# Editing a minibinder against a YolD-like protein

The target is a YolD-like protein from Lactobacillaceae.

Target sequence: MFEVINMQNPIVNRPTLSDRVATVYQEMFSALPVINGQLVYPQMPMTQLSYFSQQAITRHYLVQLQFKAATNVAPTTVVGHLQQDAFGHLILRQTNQVTTIVTLELLRSIQRC

Starting binder sequence: SLEEEWEALEEQLQEVREEMRFLSWKVADAVEEGELDALEAAFDAELQEIIAKYKEVKRKMAAVAAQ

The two are predicted to dock like this:
Amino acid sequence: MFEVINMQNPIVNRPTLSDRVATVYQEMFSALPVINGQLVYPQMPMTQLSYFSQQAITRHYLVQLQFKAATNVAPTTVVGHLQQDAFGHLILRQTNQVTTIVTLELLRSIQRC
Amino acid sequence: SLEEEWEALEEQLQEVREEMRFLSWKVADAVEEGELDALEAAFDAELQEIIAKYKEVKRKMAAVAAQ
Repeated sequence: MFEVINMQNPIVNRPTLSDRVATVYQEMFSALPVINGQLVYPQMPMTQLSYFSQQAITRHYLVQLQFKAATNVAPTTVVGHLQQDAFGHLILRQTNQVTTIVTLELLRSIQRC
Repeated sequence: SLEEEWEALEEQLQEVREEMRFLSWKVADAVEEGELDALEAAFDAELQEIIAKYKEVKRKMAAVAAQ
């Protein structure tokens, strides 16, 4: 459902583009399954995983990675900054400086925080 | 078959969700770069196109489910 603009006075209360984008995004992704209190995102295609990982590396975004899991198993979720080493390997660095090697084929989703 | 139609619609739904994800990231980037005003009309047009695709897929899915 799109954000409901005040039907009696819609021009005065029109949400910003950013607000409208966020509302539509939430509506499209609001019916996701939940396992052990975690939302399970749809599997992102490899082209999206590659694109958004490069954006996250280049722009230094904080991201949430969700890894693939067996059916009905809660997926592993980690938060950190992605980096790429000189050989092209992806490394997630958490705020406590723990690092994890990331293989895109093992990812389900990447979300910007 | 109805099963094949449903599966194709589910794929189309995922494609529309992918488009929405791209737009969401682009808008956030534009905000951070101070470029949103210059790109707002283009982003709004893209948002309306995505909404139209989403609604069309949902209408078709409802029609298949009613069969």

All structures and outcomes described here are model-based predictions, untested by experiment.

## The first helix and the target loop around Gln43

The edit E18N is predicted to stabilize the complex greatly. In the starting design, binder Glu18 rests against target Gln48; the shorter, uncharged Asn18 instead forms a hydrogen bond with the backbone of target Gln43. Nearby, binder Arg17 gains contact with target Leu32 and Pro42, and binder Met20 with target Phe29. Asparagine's length may let the helix settle more closely against the loop. This variant becomes the running best.

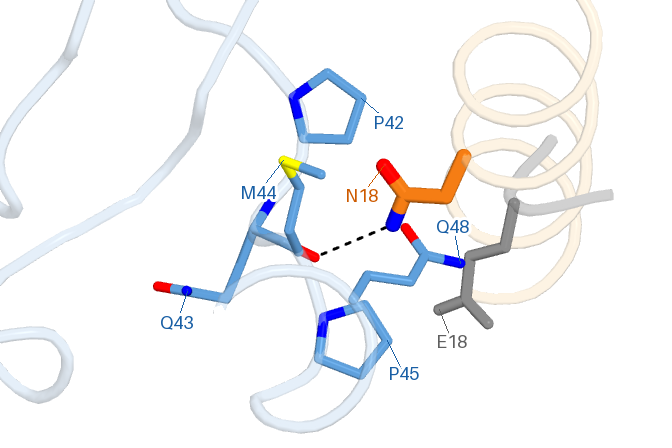
E18N, with the old side chain in gray, the new one in orange, and target Pro42, Gln43, Met44, Pro45 and Gln48 in blue. Only one of the repeated predictions is pictured each time, with dashes for its possible hydrogen bonds; the text follows the consensus of the predictions, so the two can differ.

Added to that design, R21T+L36I+L47W is computed to be strongly unfavorable. Binder Arg21 lies along target Tyr25, Phe29 and Met44 and hydrogen-bonds to the Pro42 backbone, whereas threonine reaches only Phe52. Binder Trp47 touches more of the target than leucine does, and Ile36 makes no lasting contact. Binder Met20 and Ser24 also lose contacts, suggesting a disturbed fit, but no single edit can be blamed.

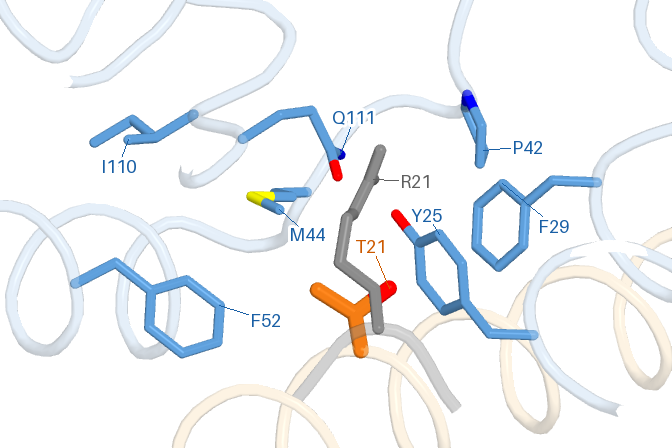
R21T among target Tyr25, Phe29, Pro42, Met44 and Phe52.

Q14N outperforms the running best in silico and is carried forward with E18N. Both amides at binder position 14 lie against target Pro42. With the shorter one, contact with target Met28 passes from binder Val16 to Arg17, a small rearrangement that does not clearly explain the gain.

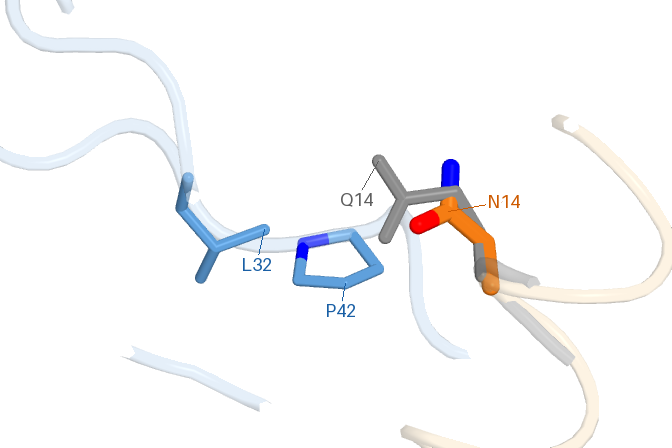
Q14N beside target Leu32 and Pro42.

The variant N18S+D29Q+Q48Y is predicted to be highly deleterious. Binder Ser18 touches target Pro45 but lacks the hydrogen bond to Gln43. Replacing binder Asp29 with glutamine trades a salt bridge to target Arg59 and a hydrogen bond to Tyr61 for a hydrogen bond to Gln55. Binder Tyr48 has no steady partner. Polar contacts thus change at separate sites, and this variant alone cannot distinguish their effects.

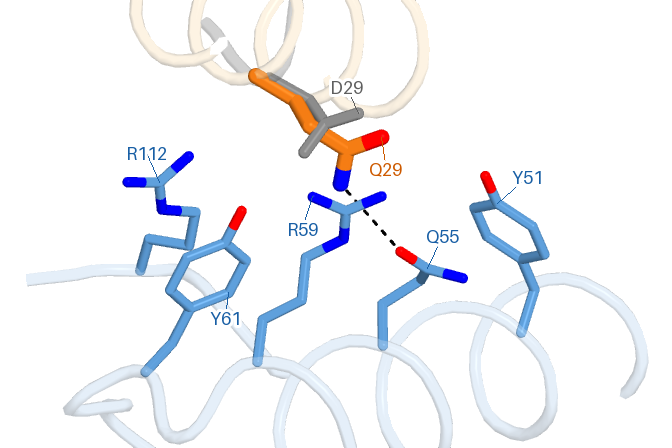
D29Q with target Tyr51, Gln55, Arg59, Tyr61 and Arg112.

V27S is predicted to be neutral and is not retained. Binder Val27 only grazes target Ser18 and Val21, and serine keeps a similarly faint contact with Val21. There is probably little hydrophobic burial here for a polar side chain to spoil.

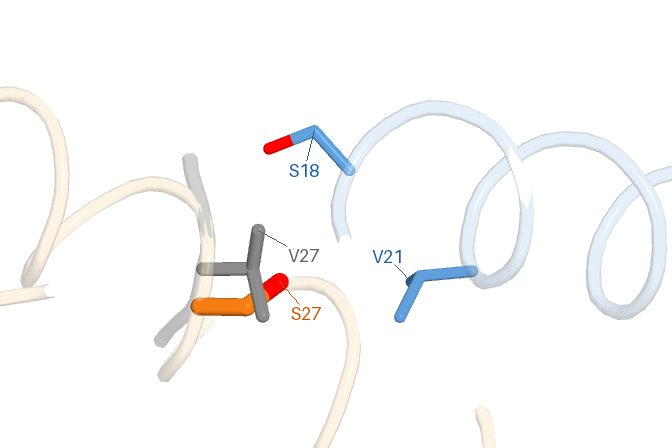
V27S near target Ser18 and Val21.

On its own, N18S underperforms the running best in silico by a wide margin. The hydrogen bond to target Gln43 disappears, leaving serine just within reach of Pro45 and Gln48. Binder Arg17 also loses its packing against target Met28, and binder Arg21 its bond to target Pro42. Serine may be too small to seat the helix against this loop. The edit could account for much of the loss seen with N18S+D29Q+Q48Y.

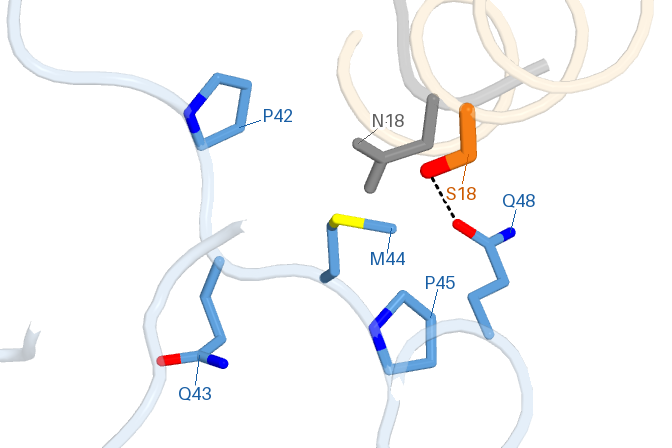
N18S beside target Pro42, Gln43, Met44, Pro45 and Gln48.

## The aromatic patch and the second helix

W25S+D44A+I50V is predicted to destabilize the complex. Binder Trp25 spreads across target Phe52, Gln55, Tyr61 and the strand from Ile110 to Arg112, while serine retains only Phe52. On the binder's second helix, Ala44 gives up the salt bridge to target Arg20, and Val50 preserves the contact with target Met28. Removing the broad indole ring is a plausible cause, although it is not tested alone.

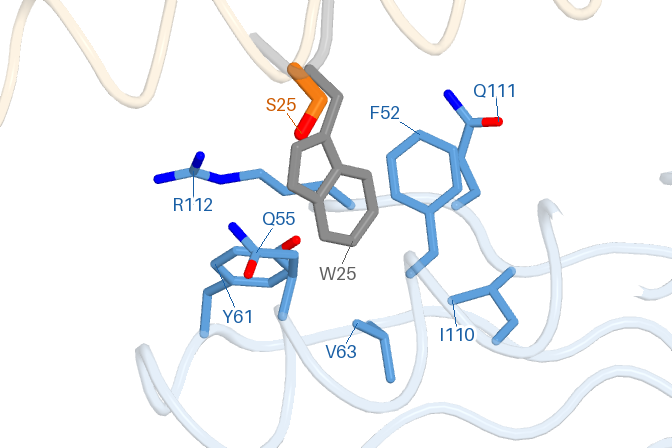
W25S facing target Phe52, Gln55, Tyr61, Ile110, Gln111 and Arg112.

The single edit D44H is computed to be neither favorable nor unfavorable. The salt bridge between binder Asp44 and target Arg20 gives way to a hydrogen bond from histidine, suggesting that a negative charge is dispensable here. The running best keeps aspartate.

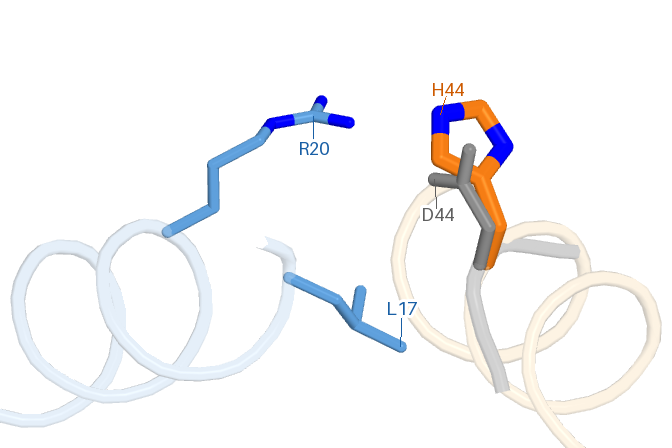
D44H with target Leu17 and Arg20.

Reversing the charge with D44K is also predicted to be neutral, and is not adopted. Lysine loses the link to target Arg20 and leans on target Leu17, which binder Glu40 no longer touches. Surface salt bridges compete with water and often contribute little, which may explain the tolerance at this position.

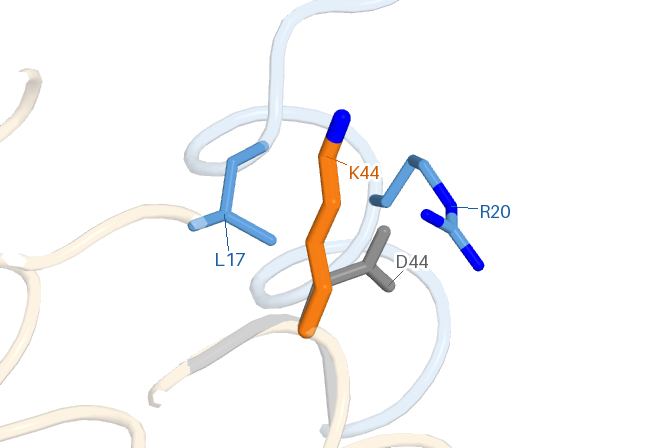
D44K with target Leu17 and Arg20.

## The surface around target Tyr25 and Arg112

F22L+S24E+V31N performs on a par with the running best in silico and is set aside. Binder Leu22 meets target Tyr51 and Phe52, as phenylalanine does. Binder Glu24 adds a salt bridge to target Arg112, while position 31 loses a marginal contact. Meanwhile, the hydrogen bonds from binder Arg21 to target Pro42 and from binder Trp25 to target Gln55 disappear, so gains and losses may cancel.

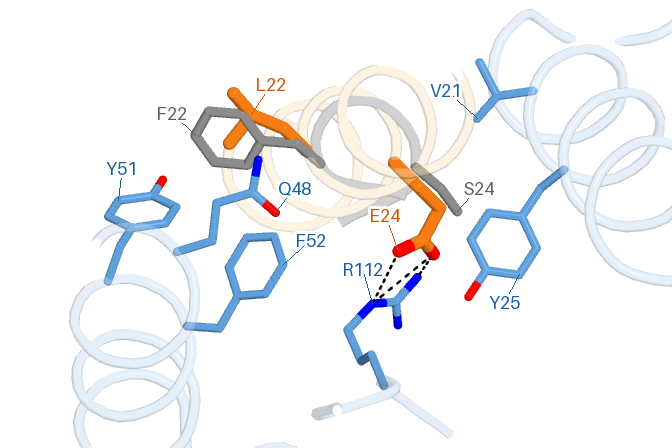
F22L and S24E with target Val21, Tyr25, Tyr51, Phe52 and Arg112.

E32M leaves the predicted stability of the complex essentially unchanged. Binder Glu32 pairs with target Arg112, which methionine merely brushes, and binder Arg21 picks up a hydrogen bond to target Gln111. The salt bridge appears either modest in value or readily offset. The running best retains Glu32.

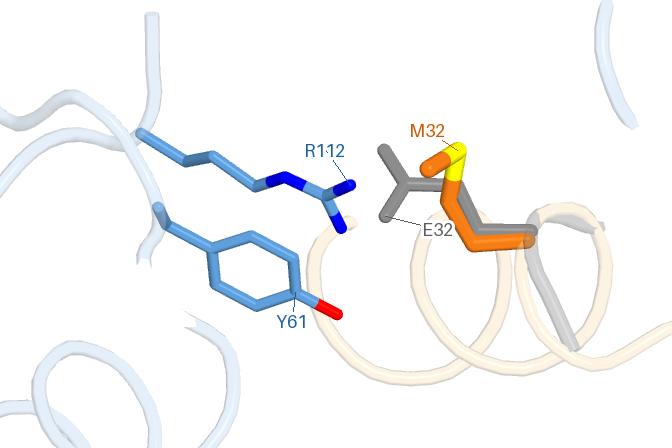
E32M beside target Tyr61 and Arg112.

R21W is computed to be unfavorable. The new tryptophan hydrogen-bonds to target Tyr25 and covers a wider surface, now including Tyr41, Phe52 and Ser109. However, arginine's bond to the target Pro42 backbone is gone, binder Ser24 leaves target Tyr25, and binder Trp25 loses its bond to target Gln55. A rigid, bulky ring may make its own contacts at the expense of its neighbors' fit.

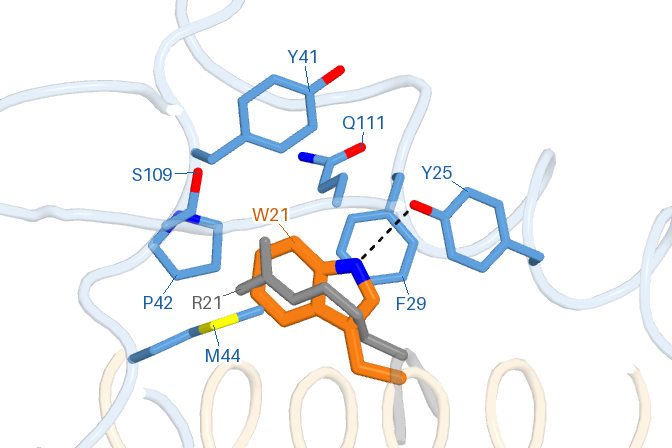
R21W among target Tyr25, Phe29, Tyr41, Pro42, Met44, Ser109 and Gln111.

The combination E32K+D44E+L47A is predicted to be deleterious. Binder Lys32 places a positive charge near target Arg112, where glutamate forms a salt bridge. Binder Glu44 preserves the pairing with target Arg20. Shortening binder Leu47 to alanine exchanges contacts with target Arg20 and Val24 for one with Phe2, and binder Ile50 parts from target Met28. Charge repulsion and poorer hydrophobic packing are both reasonable explanations.

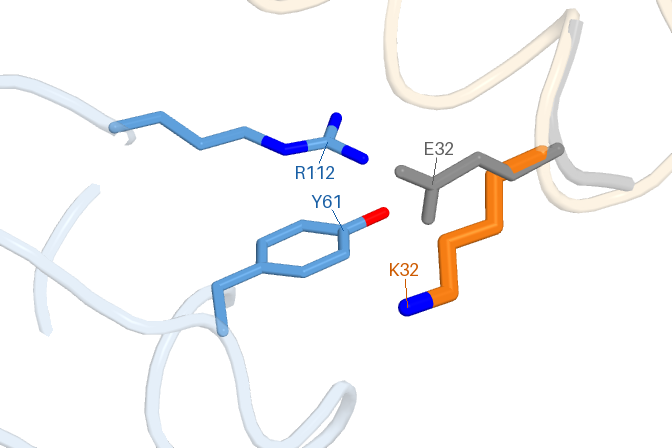
E32K beside target Tyr61 and Arg112.

## The target helix from Gln48 to Arg59

R17M+W25M+D29E matches the running best in silico without replacing it. Binder Met17 keeps contact with target Met28, Phe29 and Leu32 but lacks arginine's hydrogen bond to the Met28 backbone. Binder Met25 still covers target Phe52, Gln55 and Tyr61, though not the strand, and binder Glu29 makes only glancing contacts. The lost interactions would suggest a penalty; perhaps the flexible methionines preserve the nonpolar packing that matters most.

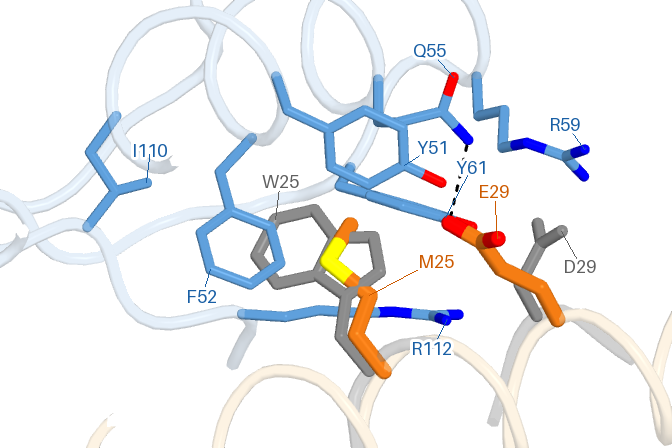
W25M and D29E with target Tyr51, Phe52, Gln55, Arg59 and Tyr61.

R21A+K26R+D29E is predicted to be beneficial, and all three edits join the running best. Binder Ala21 gives up most of arginine's contacts, and binder Arg26 only skims target Tyr51. Binder Glu29, a methylene longer than aspartate, hydrogen-bonds to target Tyr51 and Gln55 in place of the links to Arg59 and Tyr61. Binder Asn18 gains a backbone hydrogen bond with target Gln48.

Alanine is small and favors helices, so it may permit a fit that bulky tryptophan or branched threonine does not. Credit cannot be assigned, however, and the different behavior of Glu29 in the preceding variant suggests that its contacts depend on its neighbors.

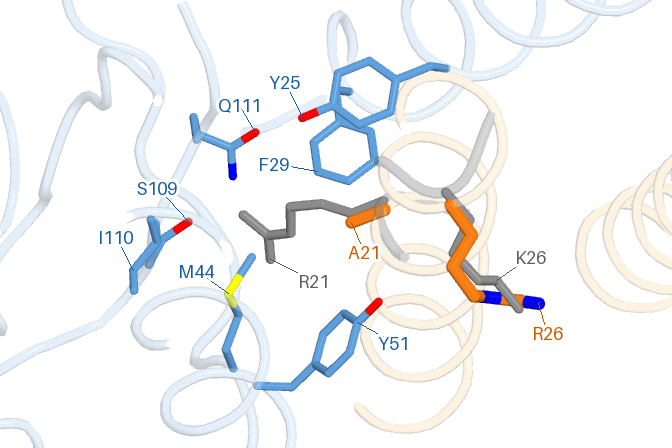
R21A and K26R with target Tyr25, Phe29, Met44, Tyr51 and Gln111.

In this new background, E29Q is predicted to be neutral. Glutamine keeps the hydrogen bond to target Gln55 and loses the one to Tyr51, while binder Ile51 and Tyr54 gain contact with target Phe2. The charge of binder Glu29 seems unnecessary, though the residue stays in the running best.

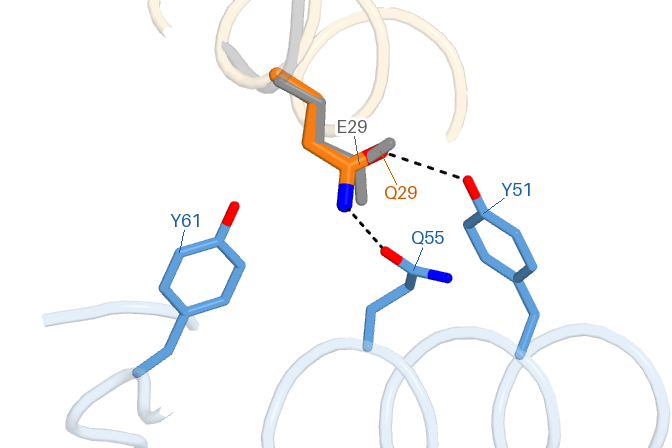
E29Q with target Tyr51, Gln55 and Tyr61.

E29R is likewise predicted neither to stabilize nor to destabilize the complex, and is not kept. Arginine also hydrogen-bonds to target Gln55, but brings its charge close to target Arg59, which loses packing against binder Glu33. A long polar side chain that reaches Gln55 may be sufficient in this background.

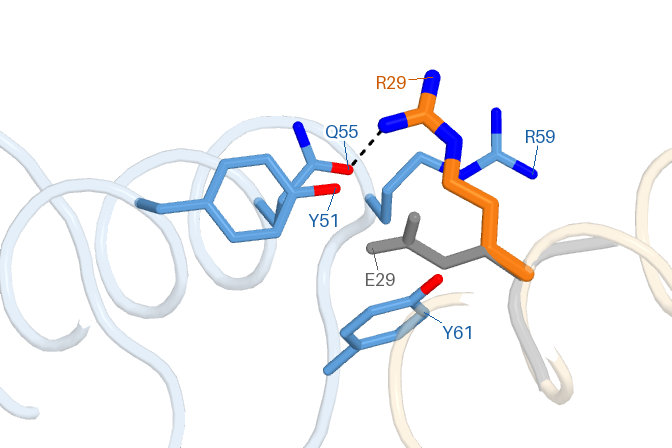
E29R with target Tyr51, Gln55, Arg59 and Tyr61.

N18D+L36G+I51A performs about as well as the running best in silico and is left aside. Binder Asp18 lacks the bond to target Gln43 but keeps the Pro45 contact and the backbone hydrogen bond with Gln48. Binder Gly36 loses only faint contacts, and Ala51 draws back from target Val24. Since aspartate resembles asparagine in shape, size at position 18 may matter more than the Gln43 bond itself, although the accompanying edits leave this uncertain.

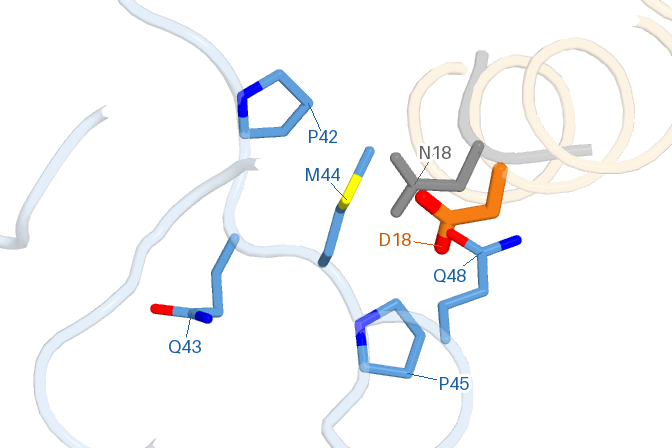
N18D beside target Pro42, Gln43, Met44, Pro45 and Gln48.

E19H is computed to have no appreciable effect and is not carried forward. Binder Glu19 scarcely reaches target Gln48, and histidine finds no consistent partner, as expected at the edge of an interface.

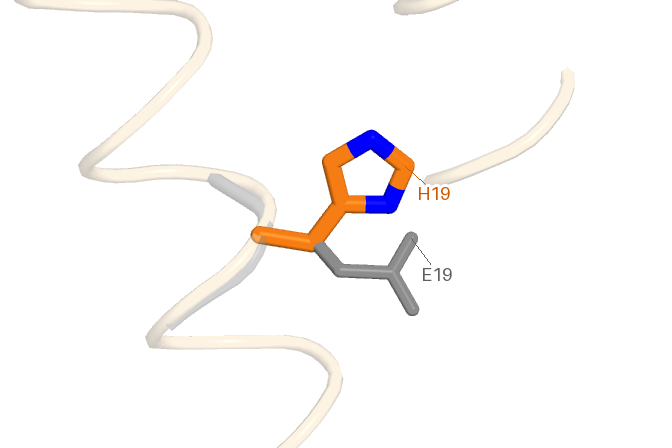
E19H, with no target residue close enough to be drawn.

## The interface as a whole

The best design overall is Q14N+E18N+R21A+K26R+D29E. It greatly outperforms the starting binder in silico, and its interface is predicted with confidence.

Final binder sequence: SLEEEWEALEEQLNEVRNEMAFLSWRVAEAVEEGELDALEAAFDAELQEIIAKYKEVKRKMAAVAAQ

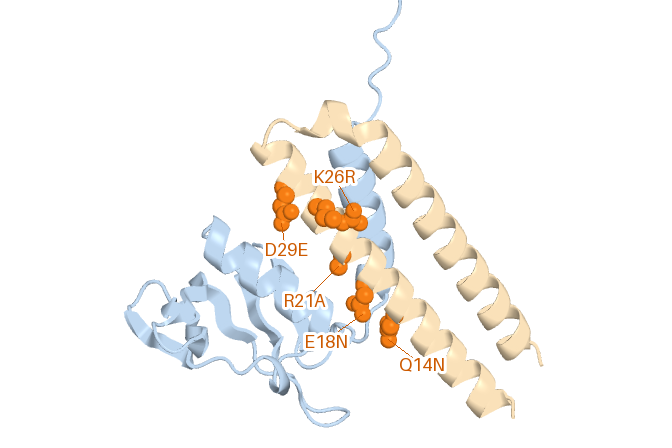
The final complex, with the target in pale blue, the binder in pale orange, and side chains that differ from the start as orange spheres.

The predictions most clearly favor asparagine at binder position 18, beside the target loop from Pro42 to Pro45. Glutamate and serine fare far worse there, while aspartate is tolerated in one combination. Asparagine is also preferred to glutamine at binder position 14, against the same loop.

The modelled nonpolar interface rests on binder Arg17 and Met20 around target Met28, and on binder Phe22 and Trp25 around target Phe52. Side chains with substantial nonpolar surface appear to suit these sites, with methionine at 17 and 25 and leucine at 22 accepted in combinations. From the second helix, binder Leu47, Ile50, Ile51 and Tyr54 cover target Val24 and Met28. Alanine at binder position 21 is favored together with Arg26 and Glu29, and other long polar residues at 29 that reach target Gln55 serve about equally well.

The salt bridges from binder positions 32 and 44 appear individually replaceable. Besides a poor fit at 18, the predictions disfavor tryptophan at 21, despite its wider contacts. With less certainty, because they occur only alongside other edits, they also argue against threonine at 21, serine at 25, lysine at 32 next to target Arg112, and either alanine or tryptophan in place of binder Leu47.